A tyrosine sits on one helix of a putative pre-16S rRNA nuclease from Cyanophyceae, with a glutamine one turn before it and a cysteine one turn after. Its ring offers a binder both a flat surface and a hydrogen-bonding group. A second helix, nearby loops and several basic side chains fill out the site.

The target sequence: MVAMVVGLGLDIGRKRIGVAISDPTGLLATGLPTLTWPTAPQALAQIVQVRHPQVLVVGLPAYPDGRPSAQTRYTQKQGGYLGRCLHLPVVYVDEVLTSWSAAQTLDRRRYRSEADYRAAVDQQAAILIVQQWLDSHSFHSGDNYGSKFPTKF

The starting design, a three-helix minibinder of 63 residues: DELKEDYEWYEKLLELFENDPEAFQEKYFGGFSPEIREFMIENFLDMTEDFIKEYEEEKKKKQ

A model of the two together, with the target as the first chain:
Amino acid sequence: MVAMVVGLGLDIGRKRIGVAISDPTGLLATGLPTLTWPTAPQALAQIVQVRHPQVLVVGLPAYPDGRPSAQTRYTQKQGGYLGRCLHLPVVYVDEVLTSWSAAQTLDRRRYRSEADYRAAVDQQAAILIVQQWLDSHSFHSGDNYGSKFPTKF
Amino acid sequence: DELKEDYEWYEKLLELFENDPEAFQEKYFGGFSPEIREFMIENFLDMTEDFIKEYEEEKKKKQ
């Protein structure tokens, strides 16, 4: 089995960060517990030390027409900040569809609190972000089990 | 409602930072070098200020 590039996916919000990680086979994204500022960088550093991801995969919101919004600029700022803190390159994935899709698949009534629900939505969004990144980088299936490298370091 | 919870969270964090900045840094940024901690403090303060301003603007719209 050839180990693929492991991506640590982030859905960066103002209080919470949804987190997911790809497996070494490059096939699946798995949700990790949603993190909270300001401890999120410490918790992410621990994940990096244990799981050894090679890239941060950050969901990037934009207007439907692709123009950047204030949230787009915030996400780019915090993605760059976290990449610097963790010494990892950052790649961005279009988040608008993934965030909307996450909200559609989860039922608020199944959660004891609004906070638990929102954490679950954030985690699901991060899973979709990583899965989208994996799908865009796993089109090669030949005898070369080569590396999937981030396009930006 | 969510915005209010986030605002109260950041107000609480800012109070902790102002009361004892070194304890705050050790608790929340303790695994990072002094150079990175300075960067993290700057980011924390910027985030907090921007969010408080956004909350105050949204509160005025709903009143």

Every structure and binding effect described here comes from computation, and none has been measured. Each variant is built on the best design so far, called the reference, and its substitutions carry forward only if it outperforms that reference.

The first variant makes M40H and F51V in the binder's third helix. Met40 lies against the target's Pro41, Cys85 and that tyrosine, Tyr81, while Phe51 rests on the target's Arg14. Together they are expected to enhance affinity, and both enter the reference. His40 keeps methionine's neighbors and adds a hydrogen bond to Tyr81, whereas Val51 only grazes Arg14. The new bond is a plausible source of the gain, but other contacts shift too, and neither substitution is tested alone.

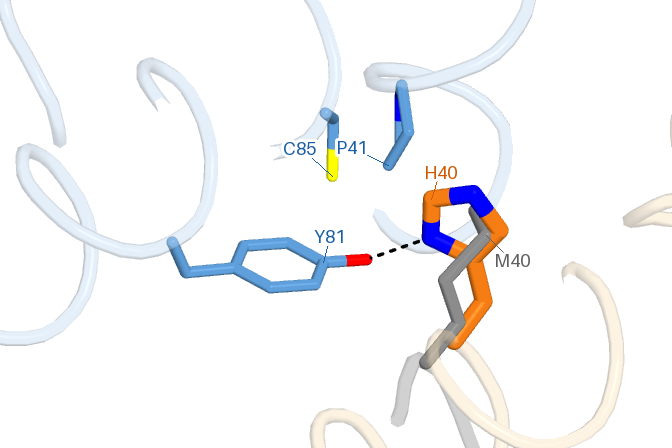
M40H beside Pro41, Tyr81 and Cys85, with the old side chain in gray, the new one in orange and target residues in blue. The close-ups each come from a single predicted structure, whose polar contacts are dashed; the text goes by what most predictions agree on, which may be fewer bonds.

Next come Y10Q and Y28E. Tyr10, in the first helix, leans on the target's Arg14 and hydrogen bonds to its backbone. Tyr28, in the second, covers the target's Pro38 and Thr39. This variant underperforms badly in silico. The binder can no longer be placed on the target with confidence, so there are no new contacts to interpret. Losing either ring, or both, could be responsible.

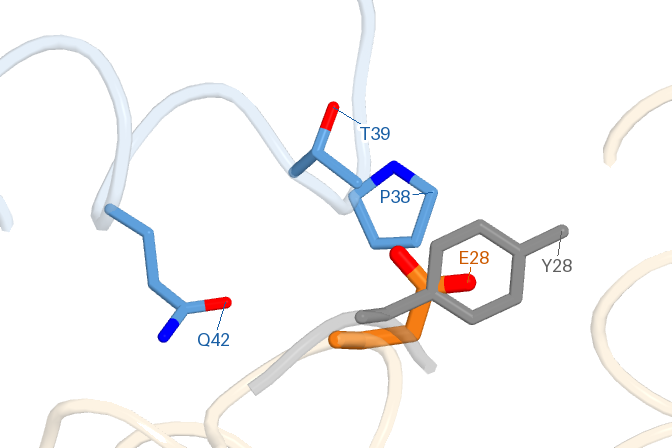
Y28E with the target's Pro38, Thr39 and Gln42.

Y28D changes only the tyrosine over the target's Pro38 and Thr39. It is predicted to be deleterious. Aspartate still reaches both residues, so the contacts alone do not explain the result. A small, charged group is probably a poorer partner for proline than an aromatic face is.

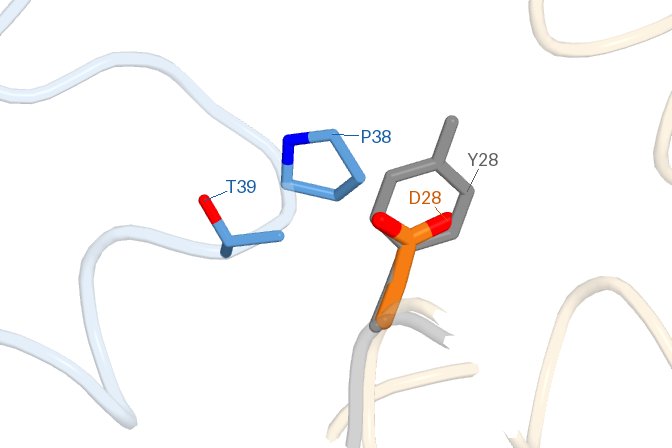
Y28D with the target's Pro38 and Thr39.

Another variant combines W9A and D46Q. Trp9, in the first helix, lies along the target's Lys15 and Thr36 and hydrogen bonds to the backbone of its Trp37. Asp46, in the third, just brushes the target's Lys77. The pair is expected to reduce affinity sharply. Ala9 holds no stable contact, while Gln46 is as marginal as the aspartate was, which makes the missing tryptophan the likelier cause.

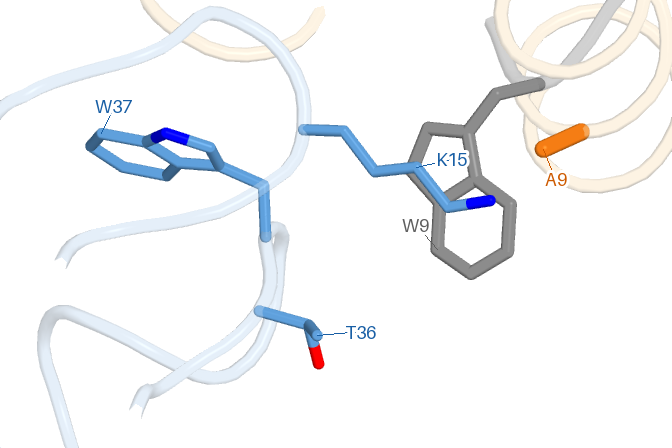
W9A with the target's Lys15, Thr36 and Trp37.

F39S and M47V shrink two side chains on the third helix. Phe39 meets the target's Tyr81 and Cys85, and Met47 meets its Trp37, Tyr74 and Gln78. The combination is predicted to be neutral, so the reference stands. Ser39 scarcely reaches Tyr81 and Val47 retains only Tyr74, although the binder's His40 gains a backbone hydrogen bond to Tyr81. Either that bond compensates or the lost contacts are worth little.

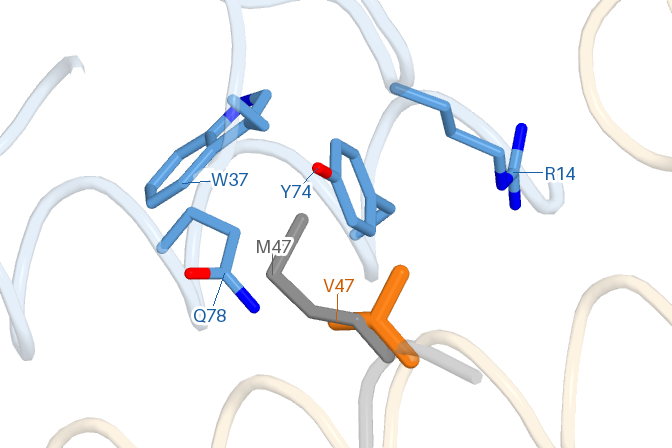
M47V with the target's Arg14, Trp37, Tyr74 and Gln78.

F39W enlarges the same phenylalanine beside the target's Tyr81 and Cys85. It outperforms the reference in silico and is kept. Trp39 holds both partners and extends to the target's Arg84, and the binder's Phe32 picks up Cys85, though its Trp9 loses touch with the target's Thr36. The broader ring probably helps by covering more of this helix, where an arginine side chain offers a good surface for an aromatic group.

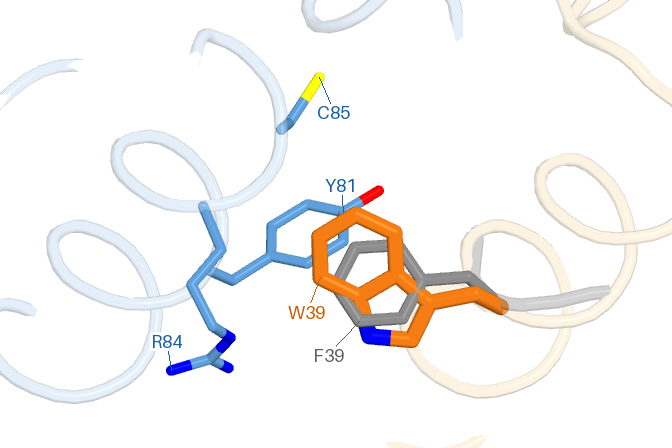
F39W with the target's Tyr81, Arg84 and Cys85.

E5Y and F32D act on separate parts of the interface. Glu5, in the first helix, forms salt bridges with the target's Lys15 and Arg118. Phe32, in the loop before the third helix, nestles among the target's Pro41, Gln42, Ala45 and Cys85. The variant is predicted to be strongly deleterious. Tyr5 only skims Arg118, Asp32 only skims Gln42, and binder positions 31, 39 and 40 also shed contacts. Removing a complementary charge and putting a charge on a largely nonpolar patch could each be costly.

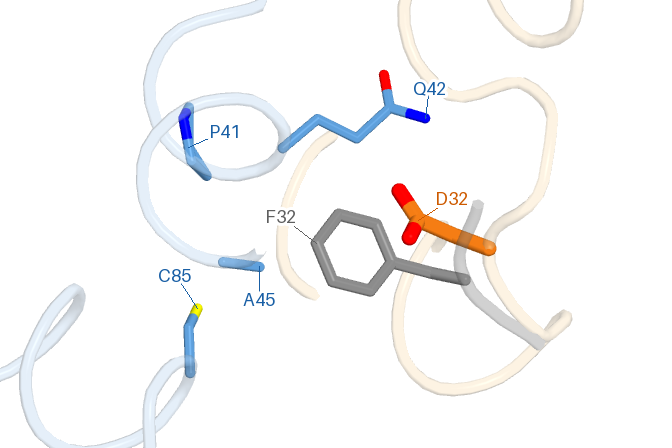
F32D with the target's Pro41, Gln42, Ala45 and Cys85.

N43F replaces a third-helix asparagine that hydrogen bonds to the target's Gln78 and touches its Tyr81. Affinity is expected to stay about the same, and the substitution is not kept. Phe43 spreads across the target's Lys77, Gln78 and Tyr81 but cannot make the hydrogen bond. Added surface may roughly repay the lost polar interaction.

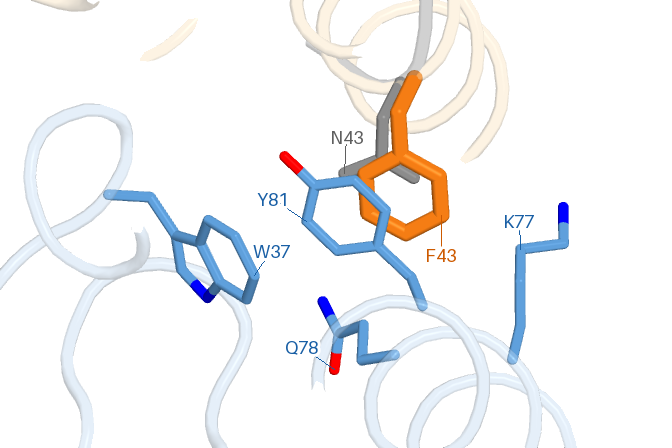
N43F with the target's Trp37, Lys77, Gln78 and Tyr81.

Back on the first helix, E5D shortens the glutamate paired with the target's Lys15 and Arg118, and W9Q replaces the tryptophan that touches Lys15 and bonds to the target's Trp37 backbone. The variant underperforms by a wide margin in silico. Asp5 loses the salt bridges, and Gln9 stays against Lys15 without the backbone bond. Asp is still acidic and Gln can still donate a hydrogen bond, so reach and geometry seem to matter at one or both positions.

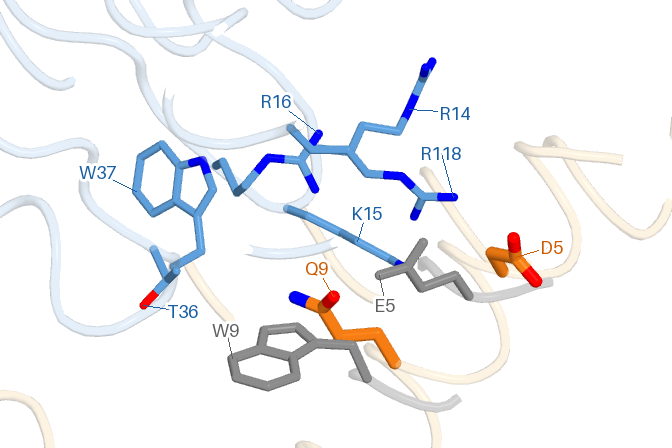
W9Q and E5D with the target's Arg14, Lys15, Arg16, Thr36, Trp37 and Arg118.

Y10G comes paired with G30E. Tyr10 engages the target's Arg14, and Gly30, in the binder's loop, makes a backbone hydrogen bond to the target's Gln42. These substitutions are expected to reduce affinity greatly. No reliable bound arrangement emerges, so any explanation is tentative. Glycine removes the ring and tends to destabilize a helix, while glutamate may restrict a loop that needs glycine's freedom.

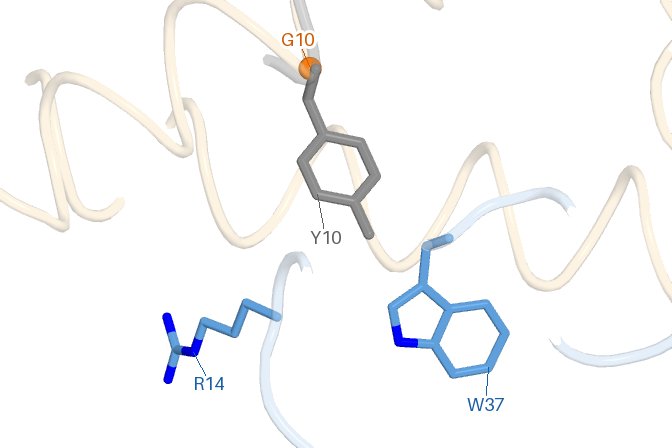
Y10G with the target's Arg14 and Trp37.

G31Y and N43H each introduce a ring. The loop's Gly31 offers only a backbone hydrogen bond to the target's Gln42, while Asn43 bonds to the target's Gln78 and touches its Tyr81. The pair is predicted to be beneficial and joins the reference. Tyr31 preserves the backbone bond, lies across the target's Gln42, Ala45 and Gln46, and hydrogen bonds to its Gln49. His43 keeps asparagine's interactions and also rests against Gln78. Elsewhere, the binder's Tyr10 gains a hydrogen bond to the target's Tyr74, and a few contacts drop away. The surface newly covered by Tyr31 is an appealing explanation, but the credit belongs to the pair.

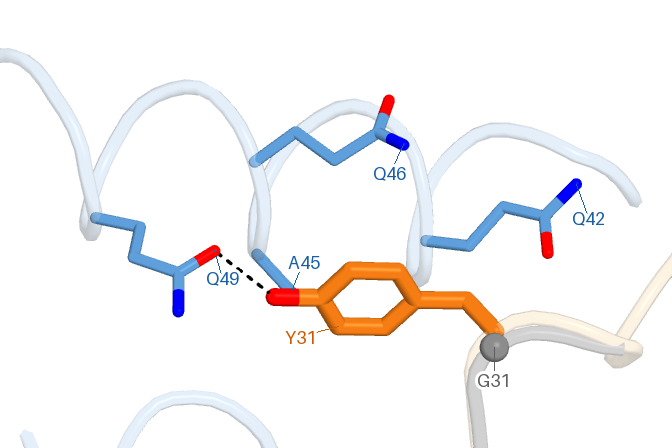
G31Y with the target's Gln42, Ala45, Gln46 and Gln49.

The next variant carries W39F and M47R. Trp39 spans the target's Tyr81, Arg84 and Cys85, and Met47 now sits against its Tyr74, Lys77 and Gln78. This combination underperforms in silico. Phe39 retains only Tyr81, Arg47 contacts the target's Trp37, Tyr74 and Gln78, and the binder's Tyr10 loses its bond to Tyr74. Undoing F39W probably costs something, and a positive charge near Lys77 may add to the penalty.

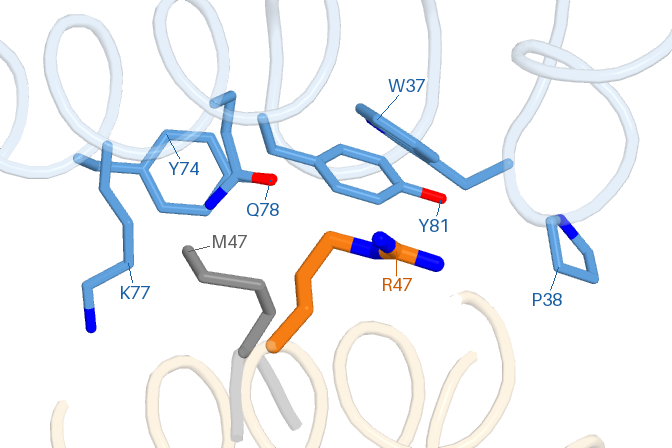
M47R with the target's Trp37, Pro38, Tyr74, Lys77, Gln78 and Tyr81.

G30K, on its own, alters the loop glycine whose backbone bonds to the target's Gln42. It is expected to reduce affinity. Lys30 hardly meets Gln42, and its neighbors suffer too: Tyr31 lets go of the target's Ala45 and Gln46, and Phe32 of Ala45. Glycine likely permits a loop shape that presents both rings to the target.

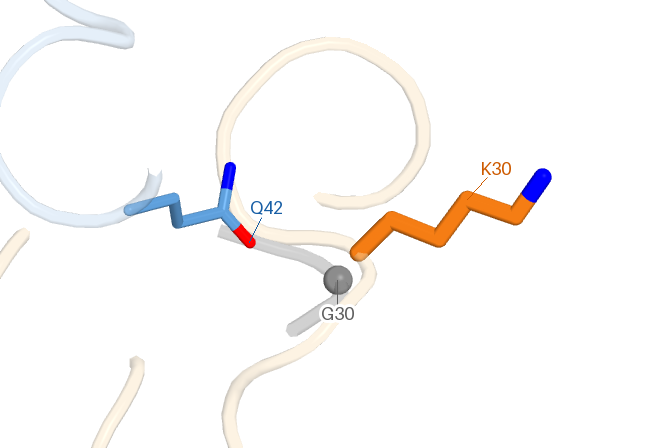
G30K with the target's Gln42.

W9Y swaps one aromatic residue for another where tryptophan, in the current reference, touches the target's Lys15 and Thr36 and bonds to its Trp37 backbone. The change is predicted to be neutral, and Trp9 stays. Tyr9 gives up Thr36 but keeps the Lys15 contact and the backbone bond. Set beside the alanine and glutamine variants, this suggests that the position suits a ring bearing a hydrogen bond donor.

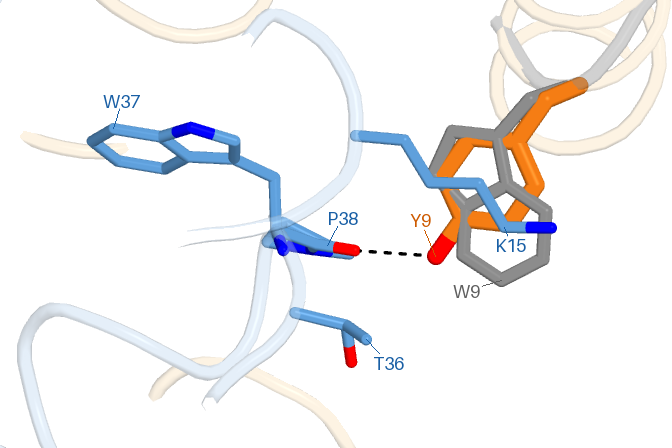
W9Y with the target's Lys15, Thr36, Trp37 and Pro38.

M47S trims the methionine lying against the target's Tyr74, Lys77 and Gln78. In silico it performs on a par with the reference, which remains unchanged. Ser47 trades those contacts for a hydrogen bond to Gln78. As the earlier valine variant also suggests, bulk appears to be dispensable here.

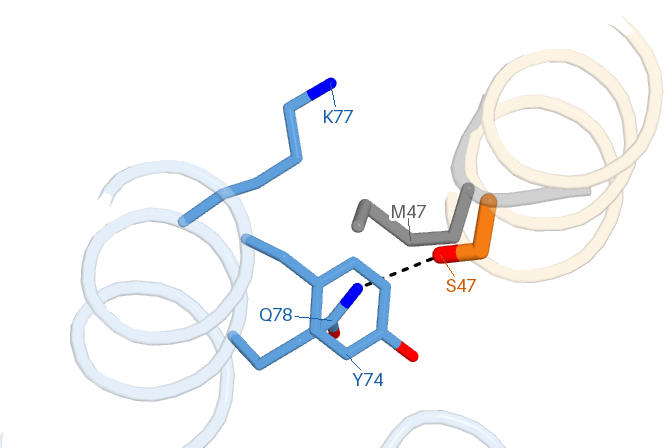
M47S with the target's Tyr74, Lys77 and Gln78.

Y10M and H43F both remove hydrogen-bonding groups. Tyr10 rests on the target's Arg14 and bonds to that residue's backbone and to the target's Tyr74. His43 bonds to the target's Gln78 and touches its Tyr81. The variant is predicted to be highly deleterious. Met10 makes only glancing contact with its partners, Phe43 lies over the target's Lys77, Gln78 and Tyr81, and the binder's Trp9 loses its bond to the target backbone. Because phenylalanine at 43 is neutral in an earlier background, suspicion falls mainly on Y10M.

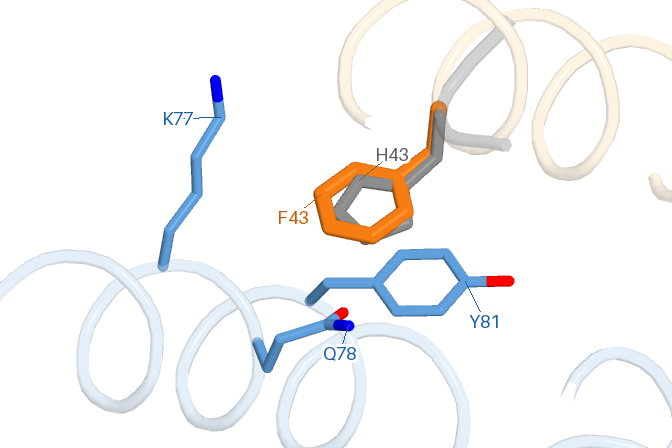
H43F with the target's Lys77, Gln78 and Tyr81.

W39L replaces the tryptophan over the target's Tyr81, Arg84 and Cys85, while H43N restores asparagine where histidine meets its Gln78 and Tyr81. The two are expected to reduce affinity. Leu39 reaches only Cys85, whereas Asn43 still bonds to Gln78 and touches Tyr81. The binder's loop also loses its backbone bonds to the target's Gln42. Reduced coverage at 39 fits the earlier gain from tryptophan, though H43N may contribute.

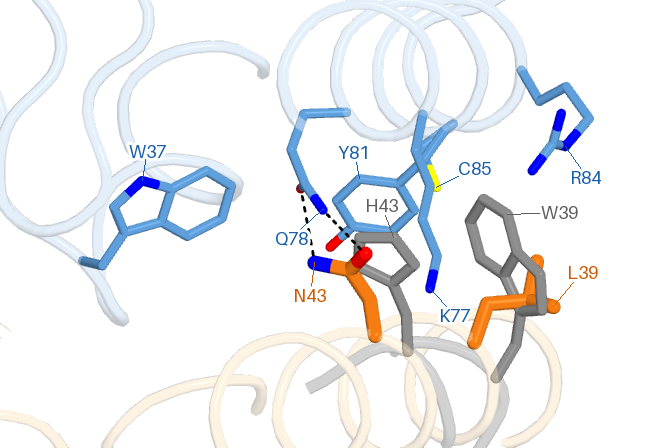
H43N and W39L with the target's Trp37, Lys77, Gln78, Tyr81, Arg84 and Cys85.

E5A and F32M change the glutamate paired with the target's Arg118 and the phenylalanine set among its Pro41, Gln42, Ala45 and Cys85. This variant underperforms severely in silico. Neither new residue keeps a lasting contact, and the loop's backbone bonds to Gln42 disappear. A flexible hydrophobic chain seems unable to stand in for the ring, but its effect cannot be separated from that of the lost salt bridge.

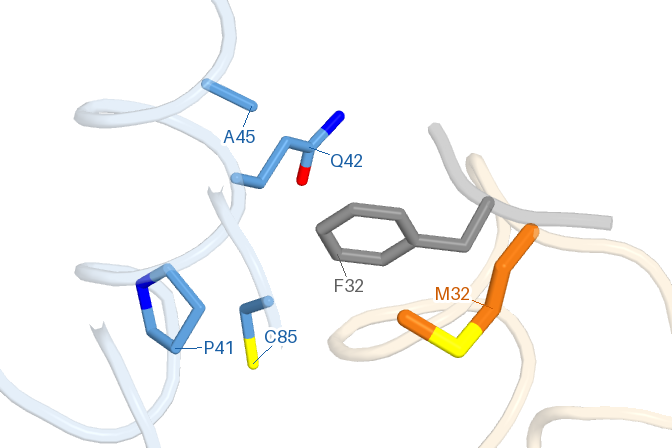
F32M with the target's Pro41, Gln42, Ala45 and Cys85.

The best design overall carries G31Y, F39W, M40H, N43H and F51V. It far outperforms the starting design in silico, and its interface is predicted with confidence.

Its sequence: DELKEDYEWYEKLLELFENDPEAFQEKYFGYFSPEIREWHIEHFLDMTEDVIKEYEEEKKKKQ

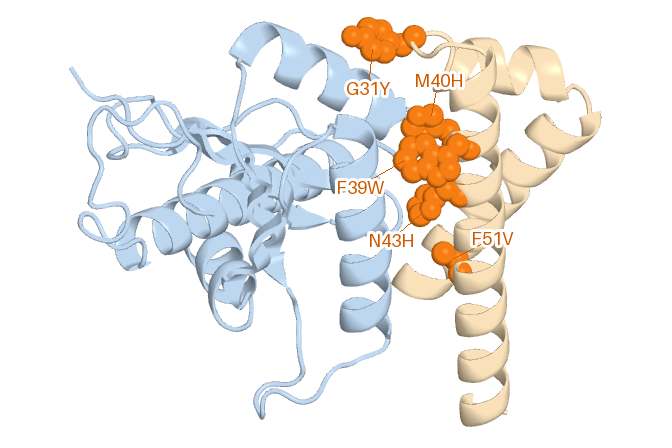
The whole final complex, with the target in pale blue, the binder in pale orange and side chains that differ from the start as orange spheres.

For this target, the predictions favor aromatic side chains that cover surface and, where possible, also form hydrogen bonds. On the binder's first helix, that means tryptophan or tyrosine at 9 to reach the target's Trp37 backbone, and tyrosine at 10 for its Arg14 and Tyr74. Glutamate at 5 complements the target's Arg118. In the loop, the favored pattern is glycine at 30, tyrosine at 31 and phenylalanine at 32, fitted around the target's Gln42 and Ala45. On the third helix, it is tryptophan at 39 and histidine at 40 around the target's Tyr81, with histidine at 43 bonding to its Gln78. The evidence for positions 5, 10, 31, 32 and 40, and for histidine at 43, comes only from paired substitutions.

Positions 43 and 47 allow some latitude, with phenylalanine matching asparagine at the first and serine matching methionine at the second. The predictions argue against replacing Gly30 with a long charged residue, putting an acid in place of the ring at 28 or 32, shortening or neutralizing Glu5, and giving up the aromatic side chains at 9, 10 and 32 or the tryptophan at 39.